Engineer: The target is ubiquitin from Sulfolobaceae: MVEVRFKGPLSQFFGASVSVQDCGEVSELLAKLDKGGTLTKEGKIRPGLLVLINGKDWRLHLGPVGLTDIVEVIPVNHGG
The starting antibody Fv, numbered sequentially along each chain, is: VH: QVQLVQSGAELKKPGSSVKVSCKASGYTLTEHAMNWVKQAPGQGLEWIGRIDPKKNEIHYNQDFKDKATLTVDKSTNTAYMELSSLRSEDTAVYYCARLGLDGLADWGQGTLVTVSS VL: DIQMTQSPSTLSASVGDRVTITCKASENDFNILSWYQQKPGKAPKLLIYGDDKLQTGVPSRFSGSGSGTDFTLTISSLQPDDFATYYCGQTVWIPYTFGQGTKVEVK

In silico complex, binder last:
């Protein structure tokens, strides 16, 4: 089960976390969880979201998300 | 069909208080957060606050934290906003608005509150 | 707090014109915008949610676009019913905020 944790204002849309039985690329996983285009647009993660897989930027993760991985989705609240 | 019906216009003296009601039909009040919005004469929209009855959470705009009090009565499916210590600057139309997934999907008809001496 | 800046503040147009209204969020690259129409004496009406999705019953001449900090409402061919004031708004970051409004009036 992949655990997806939603931080900040996203928890109002999705709750604090969800567990997903499916594996795959993180962008596809988020598109499946999405409600009203809150996480993705045209299959791409929305700008301003920091997506971490096991604490590291998702782009550093090789291959699909595994069943024991933890995905965190964090909207950045300032441009620092 | 979602409908939000607000109480009628109020004429108040400075220093008094007013309680505006917003009766919901077509959904259960606890299913979505209720928001309140101020529109002063000839002006834009200003968010006052939000009450989430399911989570027992209330969030206020800092500018209204000492002015507005938000409550709900689940038994009558009605939300309330009370404005205290009324001043002339509080003269406005006040709206309740239901938070949908991505925005304020349903609005009450508005309640004019006029504060004059 | 997120400031929502609309342009223009007032727009004079004729029936049949293409109308474009812009909205810029002052900070944060993650924003989700709604657009509202308001006529005198009436409550605002949701037109567009999720940046670009039409609310039920809204004519297809209305469209939304943009993401991040820069957003646009377009009316492809202005109709008499479209003379009104338009607001953008965000309900992601507390406090929720609206643009100052764009009045679309007869040329």
């Amino acid at each position: 089960m992949v655990e997806v944790r939603f931080k900040g204002p996203l928890s109002q849309f999705f709750g604090a976390s969800v567990s997903v039985q499916d594996c795959g690329e993180v962008s596809e996983l988020l598109a499946k969880l999405d409600k009203g285009g809150t996480l993705t647009k045209e299959g791409k993660i929305r700008p301003g979201l920091l997506v971490l897989i096991n604490g590291k930027d998702w782009r550093l993760h090789l291959g699909p998300v595994g069943l024991t991985d933890i995905v965190e989705v964090i909207p950045v609240n300032h441009g620092g | 069909q979602v409908q939000l019906v607000q109480s009628g216009a109020e004429l108040k003296k400075p220093g008094s208080s007013v309680k505006v009601s917003c009766k919901a039909s077509g959904y259960t009040l606890t299913e979505h957060a209720m928001n309140w919005v101020k529109q002063a004469p000839g002006q834009g929209l200003e968010w006052i606050g939000r009450i989430d009855p399911k989570k027992n959470e209330i969030h206020y705009n800092q500018d209204f934290k000492d002015k507005a009090t938000l409550t709900v009565d689940k038994s009558t499916n009605t939300a309330y906003m009370e404005l205290s210590s009324l001043r002339s600057e509080d003269t406005a139309v006040y709206y309740c608005a239901r938070l949908g997934l991505d925005g304020l999907a349903d609005w009450g008809q508005g309640t004019l509150v006029t504060v004059s001496s | 707090d997120i400031q929502m800046t609309q342009s223009p503040s007032t727009l004079s147009a004729s029936v049949g014109d293409r109308v474009t209204i812009t909205c810029k969020a002052s900070e944060n690259d993650f924003n989700i915008l709604s657009w509202y129409q308001q006529k005198p004496g009436k409550a605002p009406k949701l037109l567009i949610y999720g940046d670009d999705k039409l609310q039920t019953g809204v004519p297809s001449r209305f469209s939304g676009s943009g993401s991040g900090t820069d957003f646009t409402l377009t009316i492809s061919s202005l109709q008499p019913d479209d003379f009104a004031t338009y607001y953008c708004g965000q309900t992601v970051w507390i406090p929720y905020t609206f643009g100052q409004g764009t009045k679309v009036e007869v040329k």
Where does it sit?

Analyst: VL F30 lies against target L10, R46, G48, L49 and P75, and VL W93 against target P9 and P75 through N77. Acidic VL residues meet target K41 and R46, while VH reaches target Q12 and K35. Every structure and outcome here comes from computer prediction, not measurement.

Engineer: The first design pairs VH R50V with VL W93M. R50 hydrogen-bonds to target Q12, and W93 covers that proline-rich patch. Would I regret ordering it?

Analyst: Probably; predicted binding is far worse, and no reliable pose emerges. Valine cannot make arginine's hydrogen bond, and methionine lacks tryptophan's broad face, so either could be responsible. The start remains the baseline.

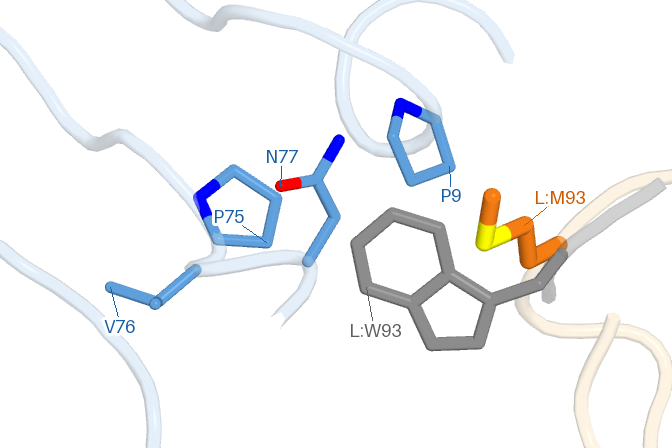
VL W93M overlaid on the earlier pose by target P9, P75, V76 and N77, with the old side chain gray, the new orange and target residues blue. Only one of the repeated predictions is pictured each time, with dashes for its possible hydrogen bonds; the discussion ignores those that don't recur across predictions.

Engineer: Take VL N28T with VL Y96W. N28 touches target N77 and hydrogen-bonds to the H78 backbone; Y96 grazes target Q12. Would that beat the baseline?

Analyst: Most likely, and it becomes the baseline. T28 keeps N77 and bonds to the target V76 backbone, while W96 still only grazes Q12. VL E27 and V92 gain backbone hydrogen bonds to target H78 and Q12 respectively, though VH L101 leaves target K35. The added bonds may explain the gain.

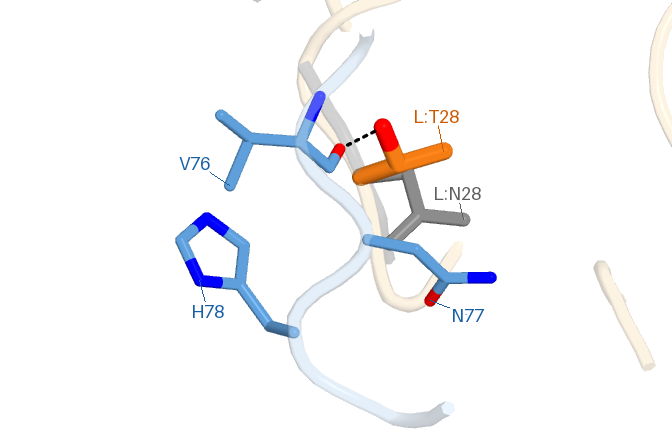
VL N28T beside target V76, N77 and H78.

Engineer: Any benefit from VH L104K with VL D52E? L104 has no lasting target contact, and D52 forms a salt bridge with target K41.

Analyst: Yes, a predicted benefit, so both carry forward. K104 makes no lasting contact either, and E52 merely brushes K41. Elsewhere, VH K55 hydrogen-bonds to target S11, and VH L99 and L101 settle against target F13. That hydrophobic packing may help, but the contacts don't show how either substitution produces it.

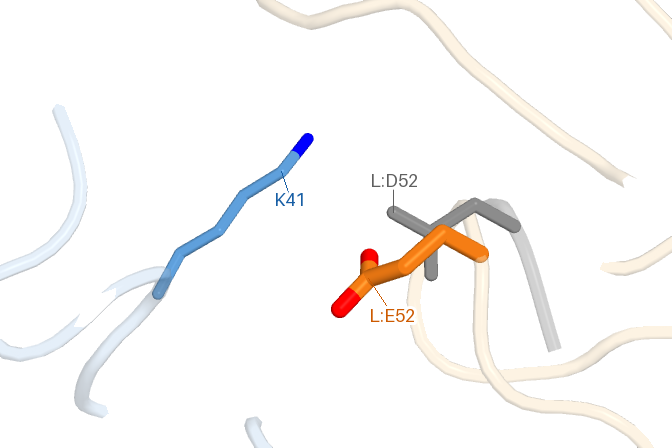
VL D52E near target K41.

Engineer: Would I regret VL Y49F with VL D51Y? Framework residue Y49 skims target G36, and D51 in CDR-L2 forms salt bridges with target K41 and R46.

Analyst: Probably; modelled binding falls sharply, with no trustworthy pose. Replacing a carboxylate between two positive side chains with a bulky neutral ring is the likelier cause, though Y49 also loses its hydroxyl.

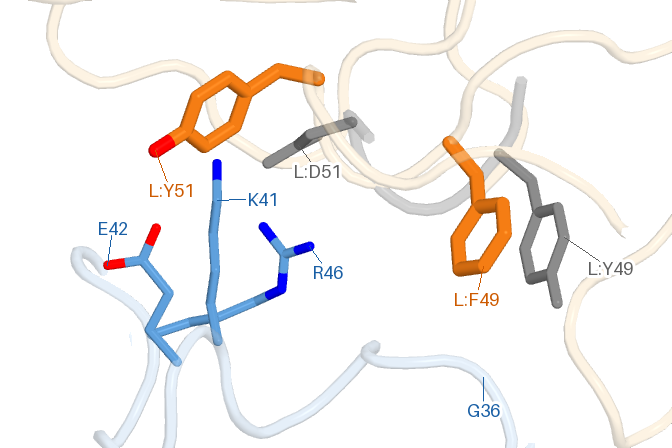
VL D51Y and Y49F overlaid on the earlier pose, with target G36, K41, E42 and R46.

Engineer: In CDR-H3, VH L99 and L101 both rest on target F13. Would VH L99R with VH L101P beat the baseline?

Analyst: It is predicted to fall far short, and its placement is uncertain. Arginine brings charge to a hydrophobic contact and proline constrains the loop; either might disrupt the packing.

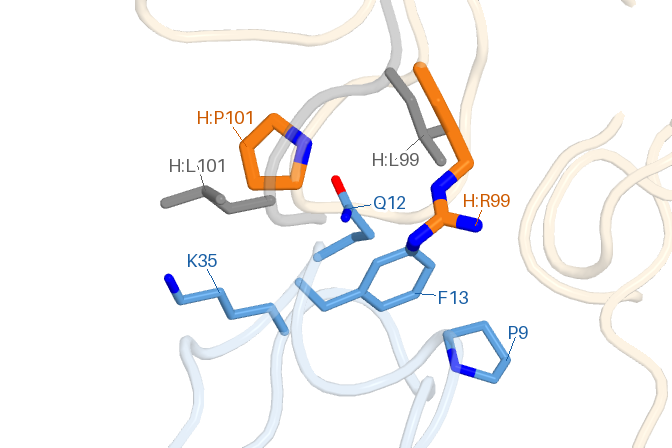
VH L99R and L101P with target P9, Q12, F13 and K35.

Engineer: Any benefit from VH L101F with VL W93M? L101 touches target F13, and W93 now touches target P9, P75 and N77.

Analyst: None; the pair is a large predicted liability. F101 keeps F13 and adds target K35, while M93 keeps the prolines but loses N77. Both designs containing W93M fare badly, suggesting the large ring matters, although it never changes alone.

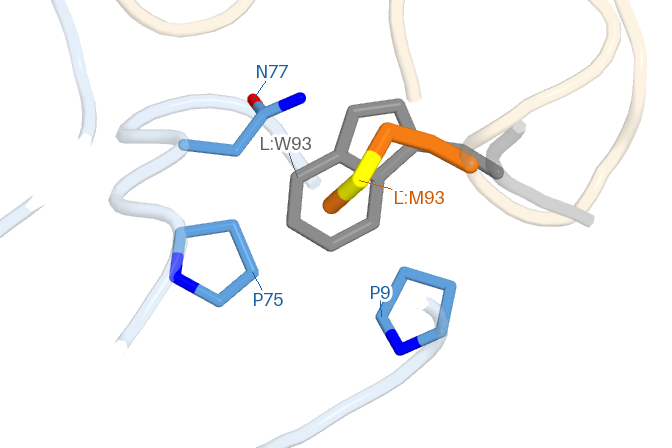
VL W93M against target P9, P75 and N77.

Engineer: Is VL D29W with VL V92D an order I'd regret? D29 contacts and hydrogen-bonds to target H78. V92 sits against target P9 and F13, its backbone bonding to Q12.

Analyst: Probably; computed binding is much worse, without a dependable pose. Tryptophan may crowd the target's tail and sacrifice the H78 bond, while aspartate puts charge against nonpolar rings.

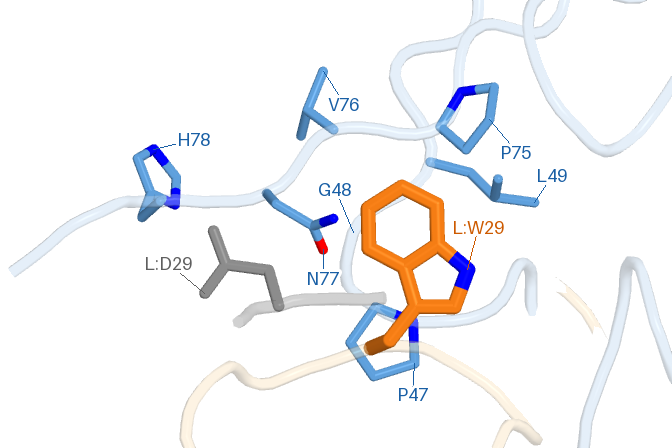
VL D29W overlaid on the earlier pose, with target P47 to L49 and P75 to H78.

Engineer: Would VL E27T with VL F30S outdo the baseline? E27 only brushes target H78 and G79, while F30 lies among target L10, R46, G48, L49 and P75.

Analyst: Probably not; it is predicted to trail by a long way, and no convincing pose appears. I suspect F30S, since serine would leave that largely nonpolar patch uncovered, but E27T may contribute.

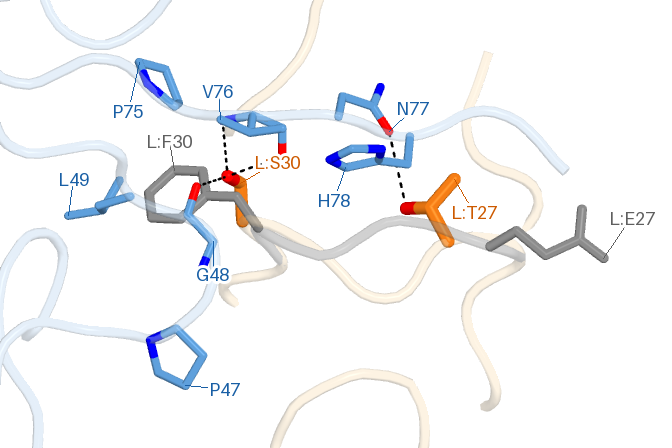
VL F30S and E27T near target P47 to L49 and P75 to H78.

Engineer: Any gain from VH L99R with VL F30N? The leucine touches target F13, and the phenylalanine covers the patch around target L49.

Analyst: None; predicted binding drops steeply, and the pose is unresolved. Two hydrophobic contacts receive polar side chains at once, which plausibly costs packing at both.

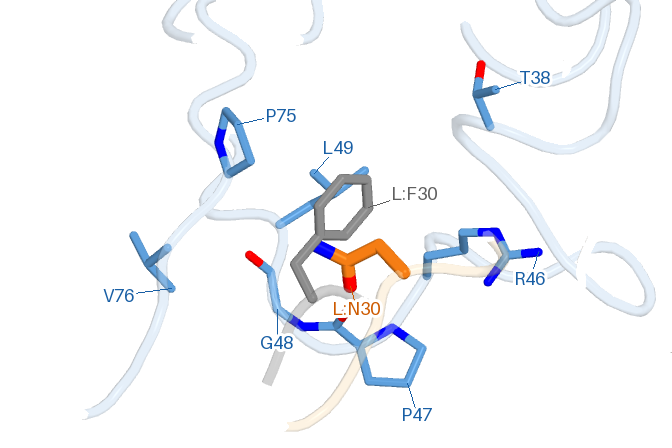
VL F30N overlaid on the earlier pose, with target T38, R46 to L49, P75 and V76.

Engineer: Would I regret VL Y49I with VL G50S? Y49 grazes target G36, and the G50 backbone hydrogen-bonds to target R46.

Analyst: Probably; predicted binding is worse. I49 still grazes G36. S50 keeps the R46 bond, touches target G37 and bonds to the G36 and G37 backbones, while VL F30 adds target T38. These contacts don't explain the decline; losing tyrosine's ring or glycine's flexibility might.

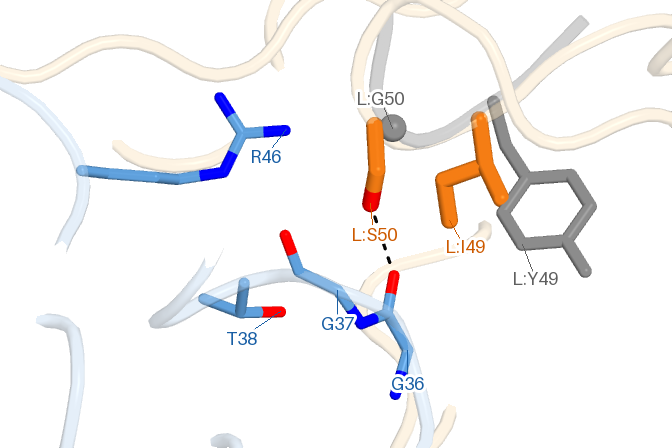
VL G50S and Y49I with target G36, G37, T38 and R46.

Engineer: Would VL F30H with VL V92A beat the baseline? F30 covers the target L49 patch, and V92 meets target P9, Q12 and F13.

Analyst: The prediction puts it far behind, with no credible pose. Histidine keeps a ring but is smaller and more polar, and alanine offers less packing surface. Every F30 replacement so far accompanies a large loss, suggesting a need for hydrophobic bulk, though each has a partner substitution.

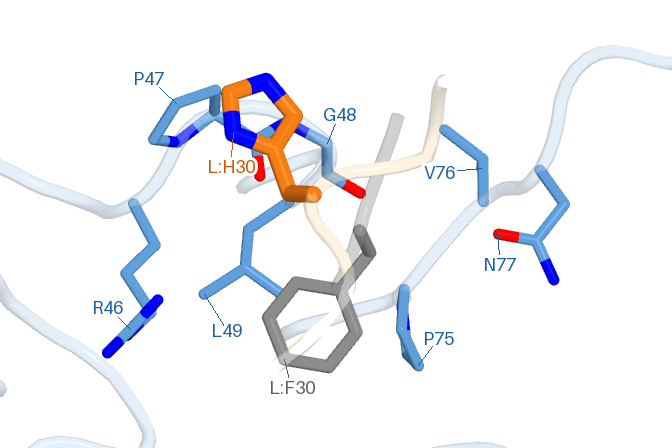
VL F30H overlaid on the earlier pose, with target R46 to L49 and P75 to N77.

Engineer: Any benefit from VL E27N with VL T28N, which restores the starting asparagine? E27 skims target H78 and G79, and T28 now just brushes target N77.

Analyst: Yes, a predicted benefit, making this the baseline. N27 hydrogen-bonds to target N77 and touches G79, N28 has no lasting contact, and VL I2 gains packing against N77. The shorter, neutral amide at 27 may suit the tail better, though the substitutions aren't separated.

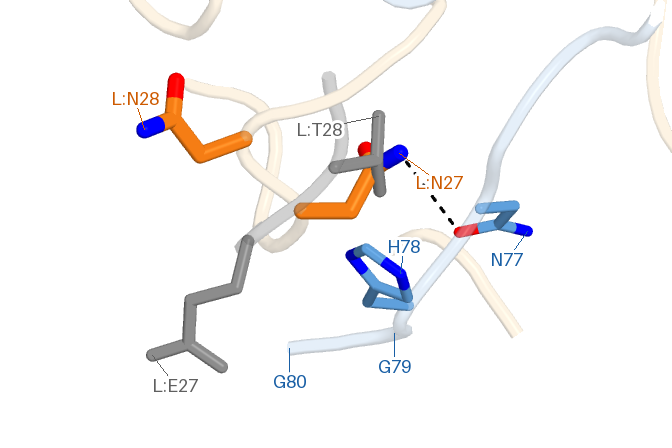
VL E27N and T28N beside target N77, H78, G79 and G80.

Engineer: Would I regret VL D51K with VL K53S? D51 pairs with target K41 and R46, and K53 leans on target G36.

Analyst: Probably; expected binding is far worse, and the model cannot place it reliably. Lysine at 51 would face two positive charges, and serine may not reach G36. Together with the D51Y design, this suggests those salt bridges matter.

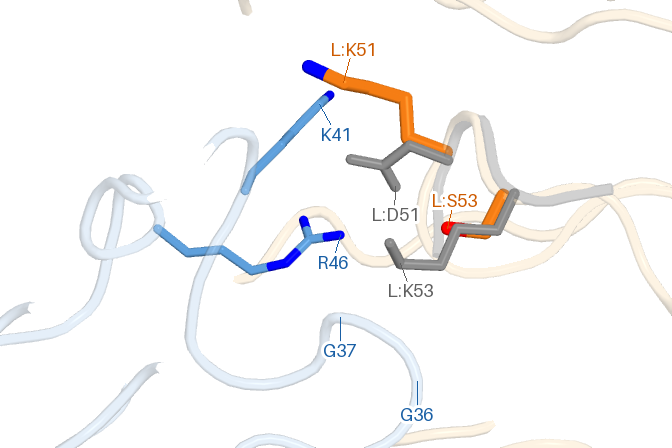
VL D51K and K53S overlaid on the earlier pose, with target G36, G37, K41 and R46.

Engineer: Would VH K55I with VL Y49P beat the baseline? K55 in CDR-H2 hydrogen-bonds to target S11, and Y49 now rests on target G36.

Analyst: It is predicted to fall well short, by a large margin. Neither new residue holds a target contact. VH D102 leaves target K35, and VL I2 and N27 lose target N77, though VL E52 gains packing on target K41. Isoleucine's side chain cannot hydrogen-bond, and proline may distort the framework leading into CDR-L2.

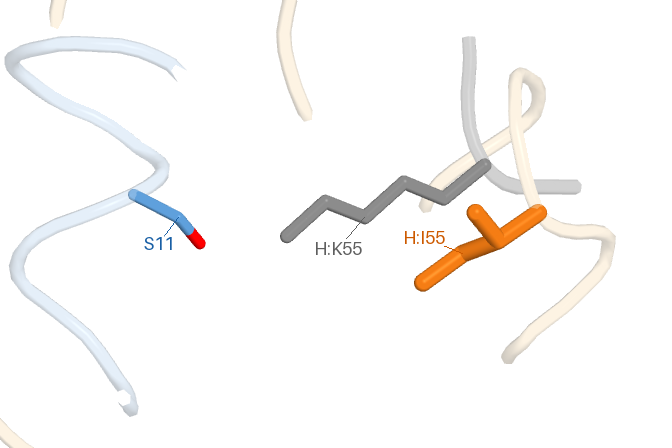
VH K55I near target S11.

Engineer: Any benefit from VL I32G with VL P95T? I32 sits against target T38 and R46; P95 in CDR-L3 has no lasting target contact.

Analyst: None; it is a severe predicted liability, lacking a reliable pose. Glycine removes the side chain that packs there, and losing proline could reshape CDR-L3 without any direct contact changing.

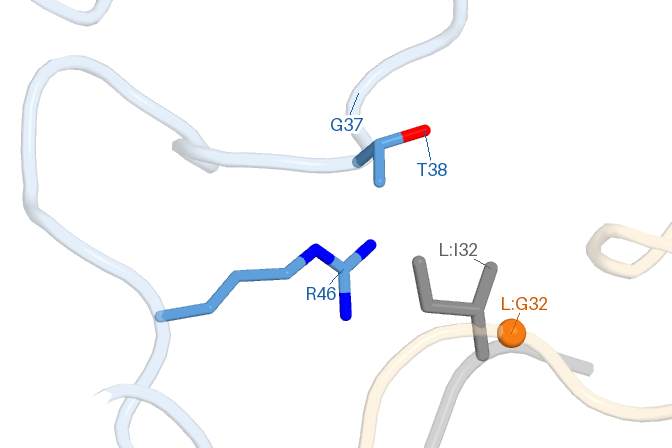
VL I32G with target G37, T38 and R46.

Engineer: Would I regret VH G100W with VL Y49Q? G100 grazes target F13, and Y49 rests on target G36.

Analyst: Probably; modelled binding is far worse. W100 only grazes target Q12 and F13, and Q49 only skims G36. VL F30 adds target T38, but VL I2 and N27 lose target N77, VL D29 loses packing on target V76, and VL E52 approaches the like-charged target E42. A shifted fit may be responsible.

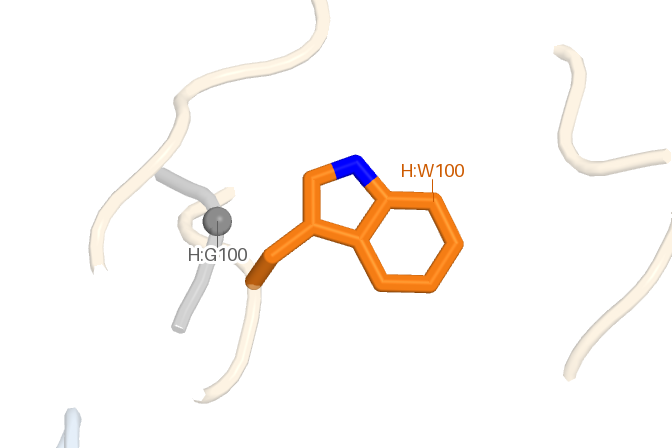
VH G100W, with no target residue close enough to be drawn.

Engineer: Which design comes out best overall?

Analyst: The one carrying VH L104K with VL E27N, D52E and Y96W. Its interface is confidently modelled, and its predicted binding is far better than the start's: VH: QVQLVQSGAELKKPGSSVKVSCKASGYTLTEHAMNWVKQAPGQGLEWIGRIDPKKNEIHYNQDFKDKATLTVDKSTNTAYMELSSLRSEDTAVYYCARLGLDGKADWGQGTLVTVSS VL: DIQMTQSPSTLSASVGDRVTITCKASNNDFNILSWYQQKPGKAPKLLIYGDEKLQTGVPSRFSGSGSGTDFTLTISSLQPDDFATYYCGQTVWIPWTFGQGTKVEVK

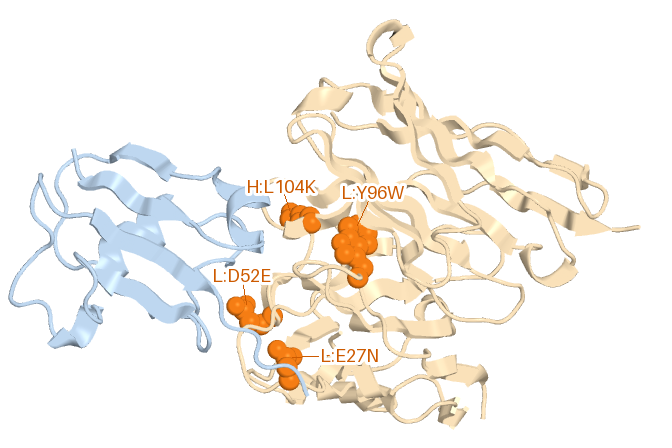
The whole final complex, target pale blue and binder pale orange, with side chains that differ from the start as orange spheres.

Engineer: What does this target want from a binder?

Analyst: With every substitution made in a pair, these are inferences. The predictions favor large aromatics at VL F30, over the target L49 patch, and VL W93, against target P9 and P75. They favor aliphatic side chains at VL I32 beside target T38 and R46, and at VL V92, VH L99 and VH L101 around target F13.

Among polar contacts, they favor an acid at VL D51 between target K41 and R46, whereas the salt bridge from VL 52 appears dispensable. Short hydrogen-bonding side chains at VL N27 and D29 suit target N77 and H78, and a donor at VH K55 suits target S11.

They disfavor shrinking the hydrophobic contacts or making them polar, neutralizing or reversing the charge at VL 51, and introducing proline at VH 101 or VL 49. VL Y49 seems best kept, since every design replacing it is predicted to bind worse.